# Substitutions in a nanobody against an HTH luxR-type protein

The target is an HTH luxR-type domain-containing protein from Alphaproteobacteria.

Target sequence: MDIHANGVRRHVDSTDRDSVNAAHLTPAQVRVMHGVRSGMLNRQIAEDLGIAEATVKAHMTALMRKLNVRNRTQVAIMAQSLAELQ

Starting nanobody, numbered sequentially: AVQLQASGGGFVQPGGSLRLSCAASGFTSIIYNSGWFRQAPGKEREFVSSINVIVGTTNYADSVKGRFTISRDNSKNTVYLQMNSLRAEDTATYYCAKIVLSAGGIPTEYWGQGTQVTVSS

The predicted pose of the binder on its target:
Amino acid sequence: MDIHANGVRRHVDSTDRDSVNAAHLTPAQVRVMHGVRSGMLNRQIAEDLGIAEATVKAHMTALMRKLNVRNRTQVAIMAQSLAELQ
Amino acid sequence: AVQLQASGGGFVQPGGSLRLSCAASGFTSIIYNSGWFRQAPGKEREFVSSINVIVGTTNYADSVKGRFTISRDNSKNTVYLQMNSLRAEDTATYYCAKIVLSAGGIPTEYWGQGTQVTVSS
């Protein structure tokens, strides 16, 4: 998922009309997620990404909504579970 | 092959209850979010409820809060929707969906066949 902004969509049983909770993670959100899994502070993530700390906080908010989680700890759990996929 | 099997629909009187099930098989990537959507004739498909099956976070559409409960049994790869205090407006085809996410952040949506819920006196 380097330069592609596309989500991948599936049509299993019917026409894909509305997947309001199936939002694509942006490359920045993926990097924030991995920083959280590694135990980095928002400031450290911001430095690594070359963005403001406030922007990292905004990505965290969007990331939590897209992953259907309520806090940073749950983001870390999600990131760890995804990393354990082969 | 990936399969989503939705079941549990039927006819019920107003005030009654039904329990929908969505069983998954054939997945090789992690399912992190599962949910229920519904579509009545002549209407757009609408969100009903979702659950993050890894951490347990739930969400509900306002129209079903307090009446519907989503839950999971990860040992069976199954998500349930307990529907209580059913109303005529809940009449719809209910579709389950599951979202798979790779470490690269690419979501893939899988949808099951619908199961009909009819609430009528």

All structures and outcomes here are a model's predictions, plausible but not verified by measurement.

## N33Y+T58Q+G105M

Q: Binder N33 hydrogen-bonds to target N68, T58 bonds through its backbone to target R70, and G105 grazes target H24, L25 and V30. How does N33Y+T58Q+G105M fare?

A: It ranks lower than the start, which remains the parent sequence. The model cannot place this design reliably, so contacts offer no explanation.

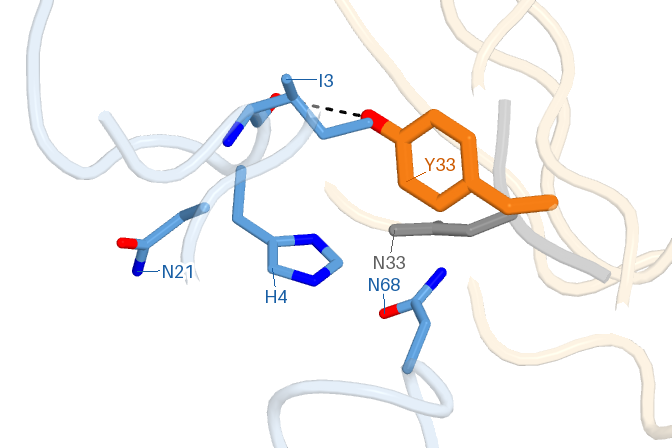
N33Y is shown near target I3, H4, N21 and N68, with the old side chain gray, the new one orange and target residues blue. Throughout, dashed lines are the polar contacts of just the one model drawn; a bond that most other predictions lack is treated as absent in the text.

## P107V

Q: In the binder's CDR3, P107 rests against target loop residues A23 and H24. What does P107V do?

A: It is predicted to bind much more tightly and becomes the parent sequence. V107 keeps both contacts, adds target A22 and forms a backbone hydrogen bond to H24. Proline is rigid and lacks an amide hydrogen, so replacing it probably lets the backbone pair with this loop.

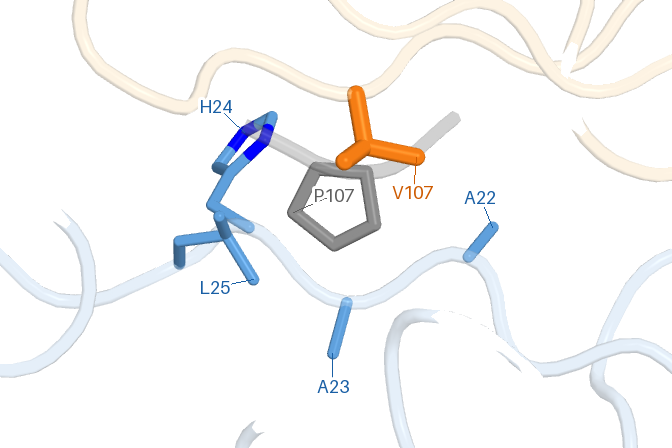
P107V is shown beside target A22, A23, H24 and L25.

## S50V+V55S+L101F+E109K

Q: Binder S50 skims target V20 and N68, V55 lies against target Q74 and I77, L101 against target L25 and L82, and E109 against target A22. Is S50V+V55S+L101F+E109K helpful?

A: It is predicted to be very harmful, and no dependable binding arrangement emerges. Lost nonpolar contact at 55 or crowding at 101 could contribute, but neither is isolated.

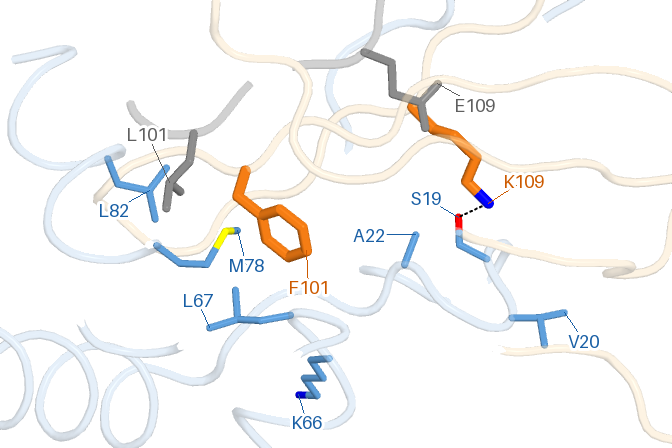
E109K and L101F appear with target residues including A22, M78 and L82.

## S29F+S34A+V55T

Q: In CDR1, S29 brushes target L85 and S34 brushes target V20, while V55 in CDR2 meets target Q74 and I77. Where does S29F+S34A+V55T rank?

A: It ranks far below the parent sequence. F29 finds no lasting contact, A34 still brushes V20, and T55 keeps only Q74. The binder moves, and its E109 trades target A22 for I3. L101 leaves target L25 and V107 loses its bond to target H24, so a loosened CDR3 may explain the drop.

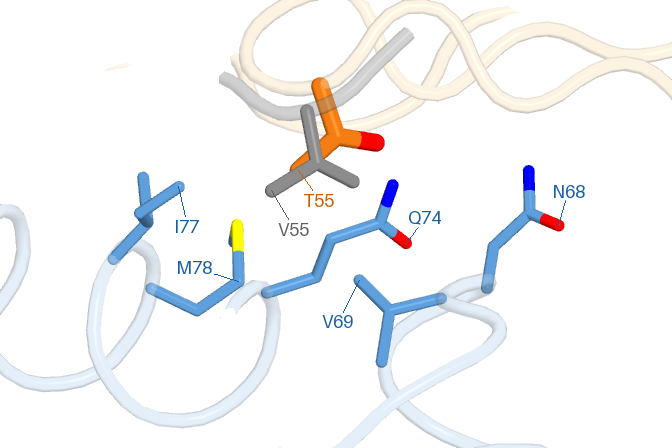
V55T is drawn with target N68, V69, Q74, I77 and M78.

## Y32F+I51M+I54F+T58R

Q: Binder Y32 hydrogen-bonds to the backbone of target K66 and leans on target L67 and M78. I51 grazes target N68, I54 touches M78, and the T58 backbone bonds to target R70. What follows from Y32F+I51M+I54F+T58R?

A: The design is far inferior by the score, and its placement is uncertain. Phenylalanine lacks the hydroxyl that can bond to K66, one possible cause among several.

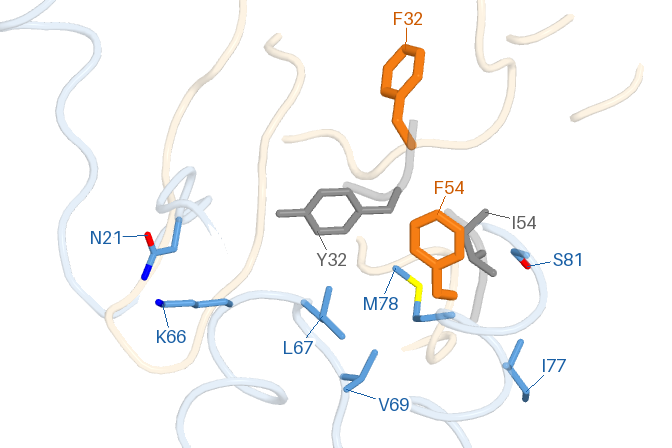
I54F and Y32F are overlaid on the parent's pose near target K66, L67 and M78.

## S34L+I106H+E109N

Q: Binder S34 and I106 lightly touch target V20 and H24, respectively, and E109 sits against target A22. How does S34L+I106H+E109N compare?

A: It is predicted to bind more weakly. None of the new residues holds a steady contact, and as the binder shifts, I99 leaves target A22 and V107 leaves target A23. Thinner coverage of this loop is a likely cost.

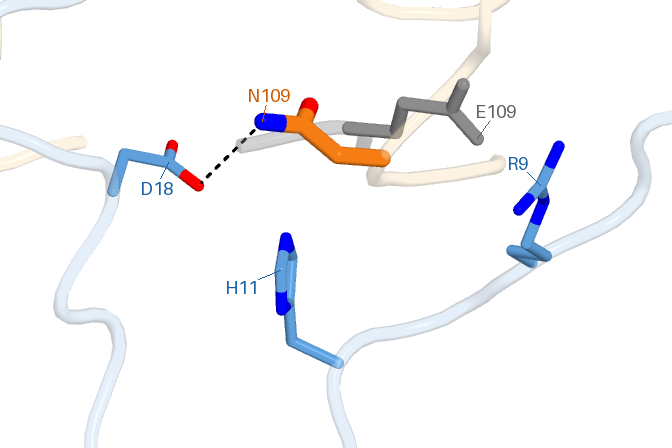
E109N appears near target R9, H11 and D18, with the old binder overlaid on the new pose.

## S102R+I106W+V107W+E109L

Q: Binder S102 skims target L82, I106 skims target H24, and E109 meets target A22. V107 lies along target A22 to H24, with a backbone bond to H24. What comes of S102R+I106W+V107W+E109L?

A: The design ranks much lower. W106 rests on H24 and W107 pairs with the target A23 backbone, but R102 has no stable partner and L109 only grazes target S19. Binder F37, I99 and L101 lose target V20, A22 and L25, respectively, suggesting that the added bulk displaces the binder.

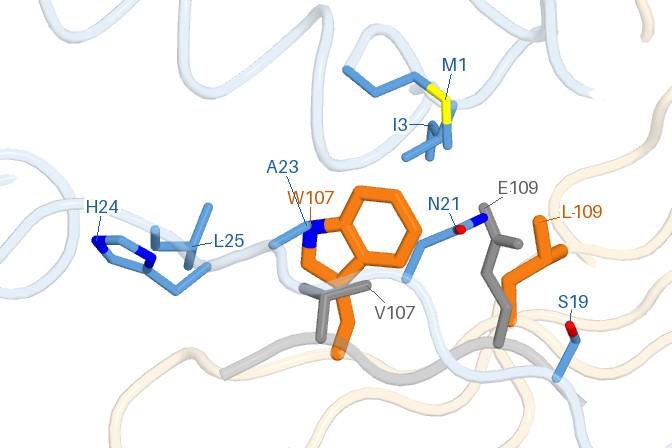
V107W and E109L are shown with target residues including S19, A23 and H24.

## N59Y

Q: N59 in CDR2 hydrogen-bonds to target N68 and R70. What is the effect of N59Y alone?

A: Predicted binding is much weaker. Y59 lies against the same residues without either bond, the binder shifts, and its E109 leaves target A22. In this parent sequence, ring packing apparently cannot repay those losses.

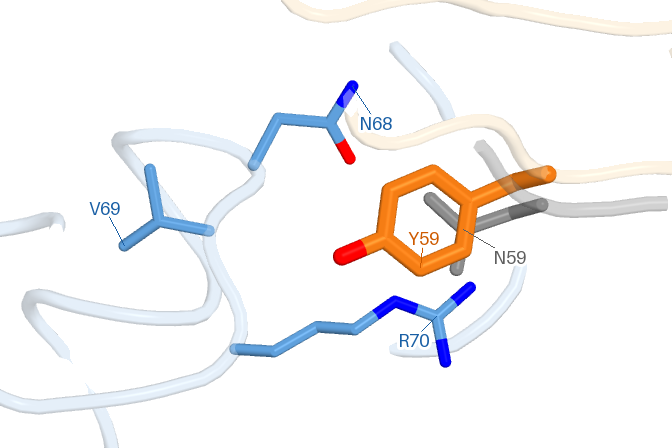
N59Y is drawn beside target N68, V69 and R70.

## Y32F+S34T+V55S+V107F

Q: Binder Y32 engages target K66, L67 and M78, S34 brushes target V20, V55 meets target Q74 and I77, and V107 holds target A22 to H24. How does Y32F+S34T+V55S+V107F do?

A: By the score it is greatly inferior, and the model settles on no trustworthy complex. Several separate contact patches change together, so the cause cannot be assigned.

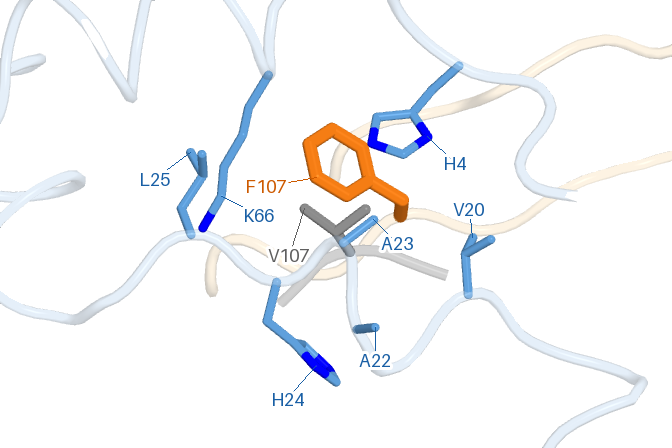
V107F appears among target residues including A22, A23, H24 and L25.

## I30S+V55T+N59Y+I99K

Q: Binder I30 touches target S81 and L85, V55 touches target Q74 and I77, N59 bonds to target N68 and R70, and I99 rests on target V20 and A22. Where does I30S+V55T+N59Y+I99K rank?

A: It ranks higher and becomes the parent sequence. K99 forms a salt bridge with target D18, T55 adds target M78, S30 keeps L85, and Y59 lies against N68 and R70. In the shifted complex, binder S50 gains a hydrogen bond to N68, while binder N52 loses N68 and F37 loses V20.

The charge pair may drive the gain, though it is not isolated. V55T and N59Y both appear in earlier losing designs, so their value may depend on their neighbors.

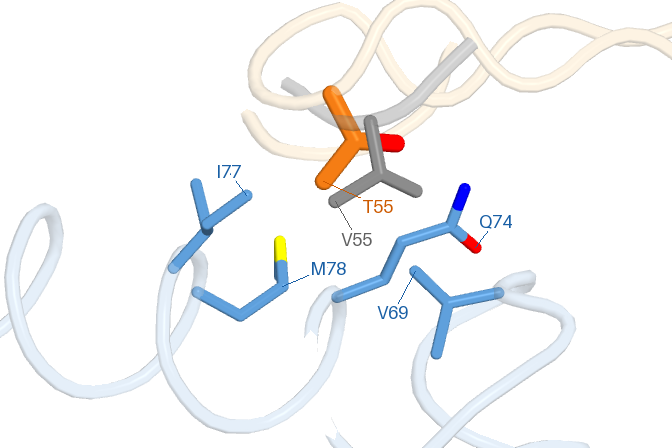
V55T is shown with target V69, Q74, I77 and M78.

## N33I+Y59N+T108P

Q: Binder N33 hydrogen-bonds to target N68, Y59 covers target N68 and R70, and T108 has no regular partner. What does N33I+Y59N+T108P do?

A: It is predicted to be very harmful, leaving no reliable structure to inspect. Isoleucine's inability to form a side-chain hydrogen bond, removal of the ring at 59, or a proline constraining CDR3 might each matter.

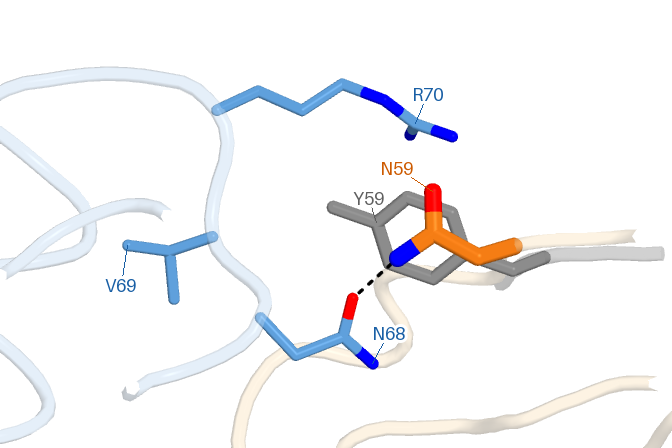
Y59N is drawn near target N68, V69 and R70.

## S50L

Q: S50 in CDR2 now hydrogen-bonds to target N68. How does S50L fare by itself?

A: It ranks far lower. L50 touches N68 without bonding, the binder moves, and its T55 loses target I77. With the surrounding residues unchanged, leucine seems to sacrifice a polar contact and disturb the fit.

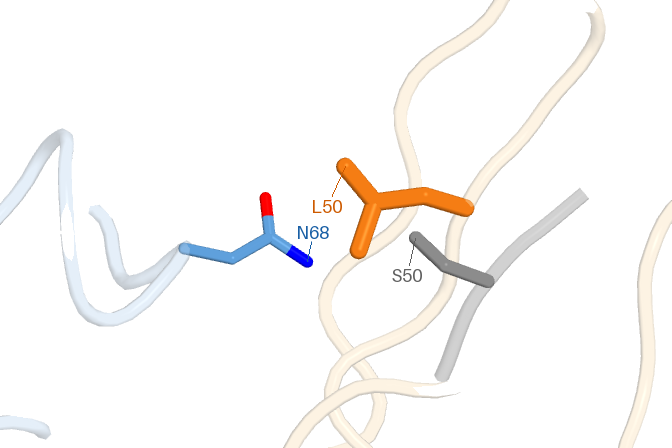
S50L is shown next to target N68.

## I106V

Q: I106 in CDR3 rests on target H24. What happens with I106V?

A: It is predicted to be harmless, ranking about level with the parent sequence, which is retained. The binder shifts and the shorter valine only grazes H24, suggesting that this side-chain contact contributes little.

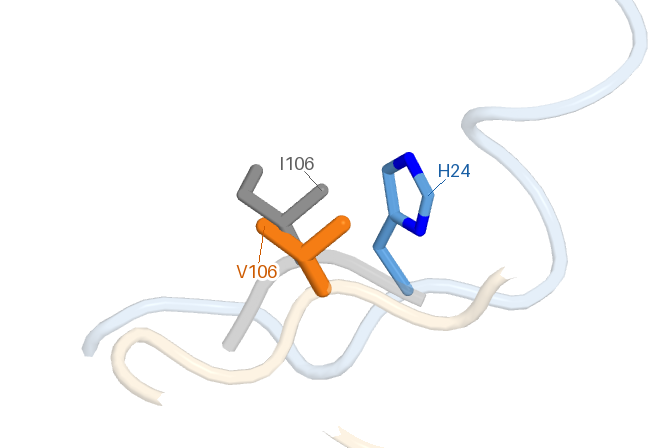
I106V is shown next to target H24.

## S30F+Y32M+I51V

Q: Binder S30 touches target L85, Y32 bonds to target K66 while lying on L67 and M78, and I51 skims target N68. How does S30F+Y32M+I51V compare?

A: The design is expected to bind far more weakly, and its position on the target is unresolved. Methionine supplies neither tyrosine's ring nor its hydroxyl, a plausible cause, although the other substitutions may contribute.

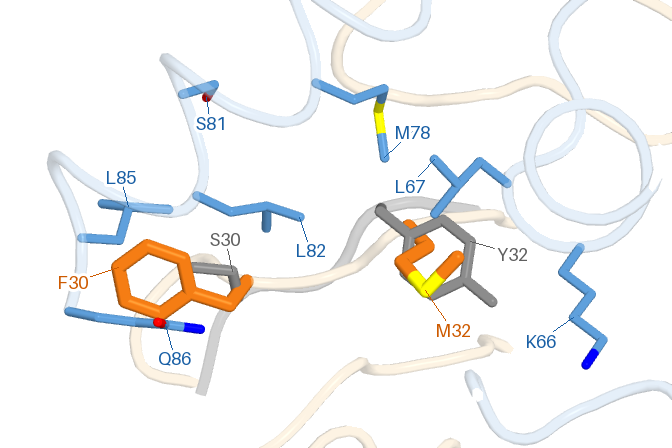
Y32M and S30F are overlaid on the parent's pose near target K66, L67, M78 and L85.

## Y32F+T55D+Y59N+K99Y

Q: Binder Y32 bonds to target K66, T55 meets target Q74, I77 and M78, Y59 covers target N68 and R70, and K99 pairs with target D18. Is Y32F+T55D+Y59N+K99Y helpful?

A: It is far inferior by the score, with no credible binding geometry. The substitutions remove the hydroxyl at 32 and the positive charge at 99, and put an acid beside a largely nonpolar helix face. Any of these could be costly.

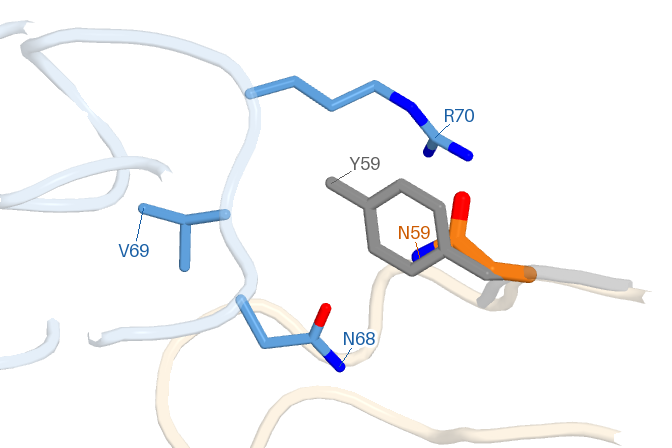
Y59N is overlaid on the parent's pose beside target N68, V69 and R70.

## Y32K

Q: Binder Y32 bonds to the target K66 backbone and lies against target L67 and M78. What does Y32K alone do?

A: It is predicted to bind much more weakly, and the model cannot dock it with confidence. A flexible, charged lysine probably cannot replace a ring that covers nonpolar residues while positioning a hydrogen bond.

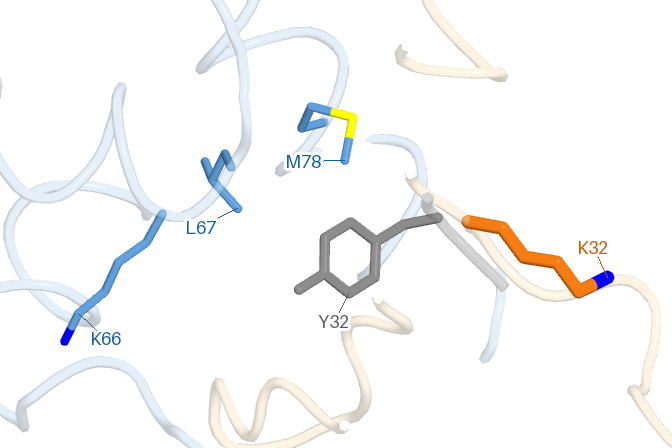
Y32K appears with target K66, L67 and M78.

## N33S+S50L+E109L

Q: Binder N33 and S50 both hydrogen-bond to target N68, while E109 now just brushes target R10. Where does N33S+S50L+E109L rank?

A: It is superior by the score and is carried forward. S33 keeps a bond to N68, L50 rests against N68, and L109 meets target A22. As the binder shifts, F37 regains target V20, V107 regains A22, and K99 bonds to N68.

Since S50L alone ranks far lower, its companions appear to compensate. The smaller S33 may make room for leucine, or L109 may suit nonpolar A22 better than glutamate does.

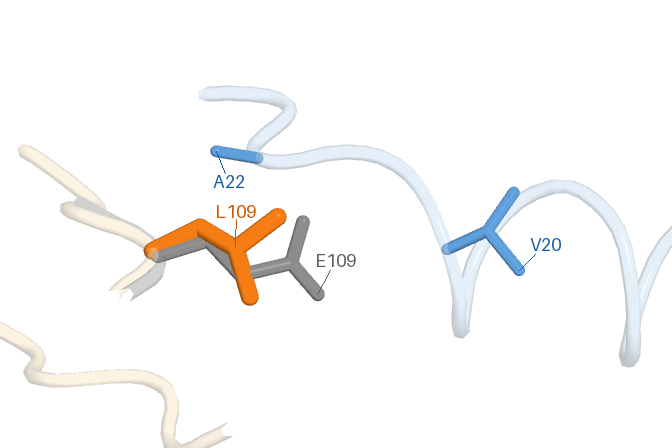
E109L appears near target V20 and A22, with the old binder overlaid on the new pose.

## The resulting design

The best design carries I30S+N33S+S50L+V55T+N59Y+I99K+P107V+E109L. It ranks far above the start, and its interface is predicted with confidence.

Final sequence: AVQLQASGGGFVQPGGSLRLSCAASGFTSSIYSSGWFRQAPGKEREFVSLINVITGTTYYADSVKGRFTISRDNSKNTVYLQMNSLRAEDTATYYCAKKVLSAGGIVTLYWGQGTQVTVSS

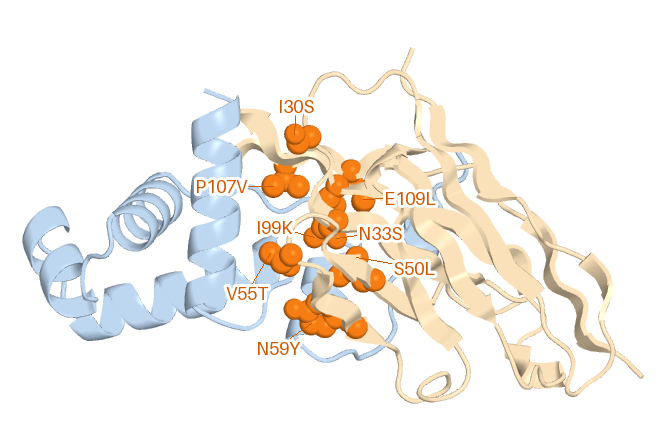
The whole complex shows the target in pale blue, the binder in pale orange and the substituted side chains as orange spheres.

## What this target wants from a binder

The predictions most clearly favor valine at binder 107, lying along target A22 to H24 with a backbone hydrogen bond, and tyrosine at 32, bonding to target K66 while covering L67 and M78. Every design that replaces Y32 ranks far lower.

Around target N68 to R70, they favor a mixed set: binder S33, N52 and the T58 backbone supply hydrogen bonds, L50 supplies packing, and Y59 does both. Binder K99 bonds to target N68 and the D18 backbone. Binder I54, T55, T57 and L101 cover the target helix from Q74 to L82, while nonpolar F37 and L109 meet target V20 and A22.

The predictions argue against lysine at 32 and, less directly, against large aromatics at 107 or serine and aspartate at 55. They favor L50 and Y59 only in combination with other substitutions, since each ranks far lower when introduced alone.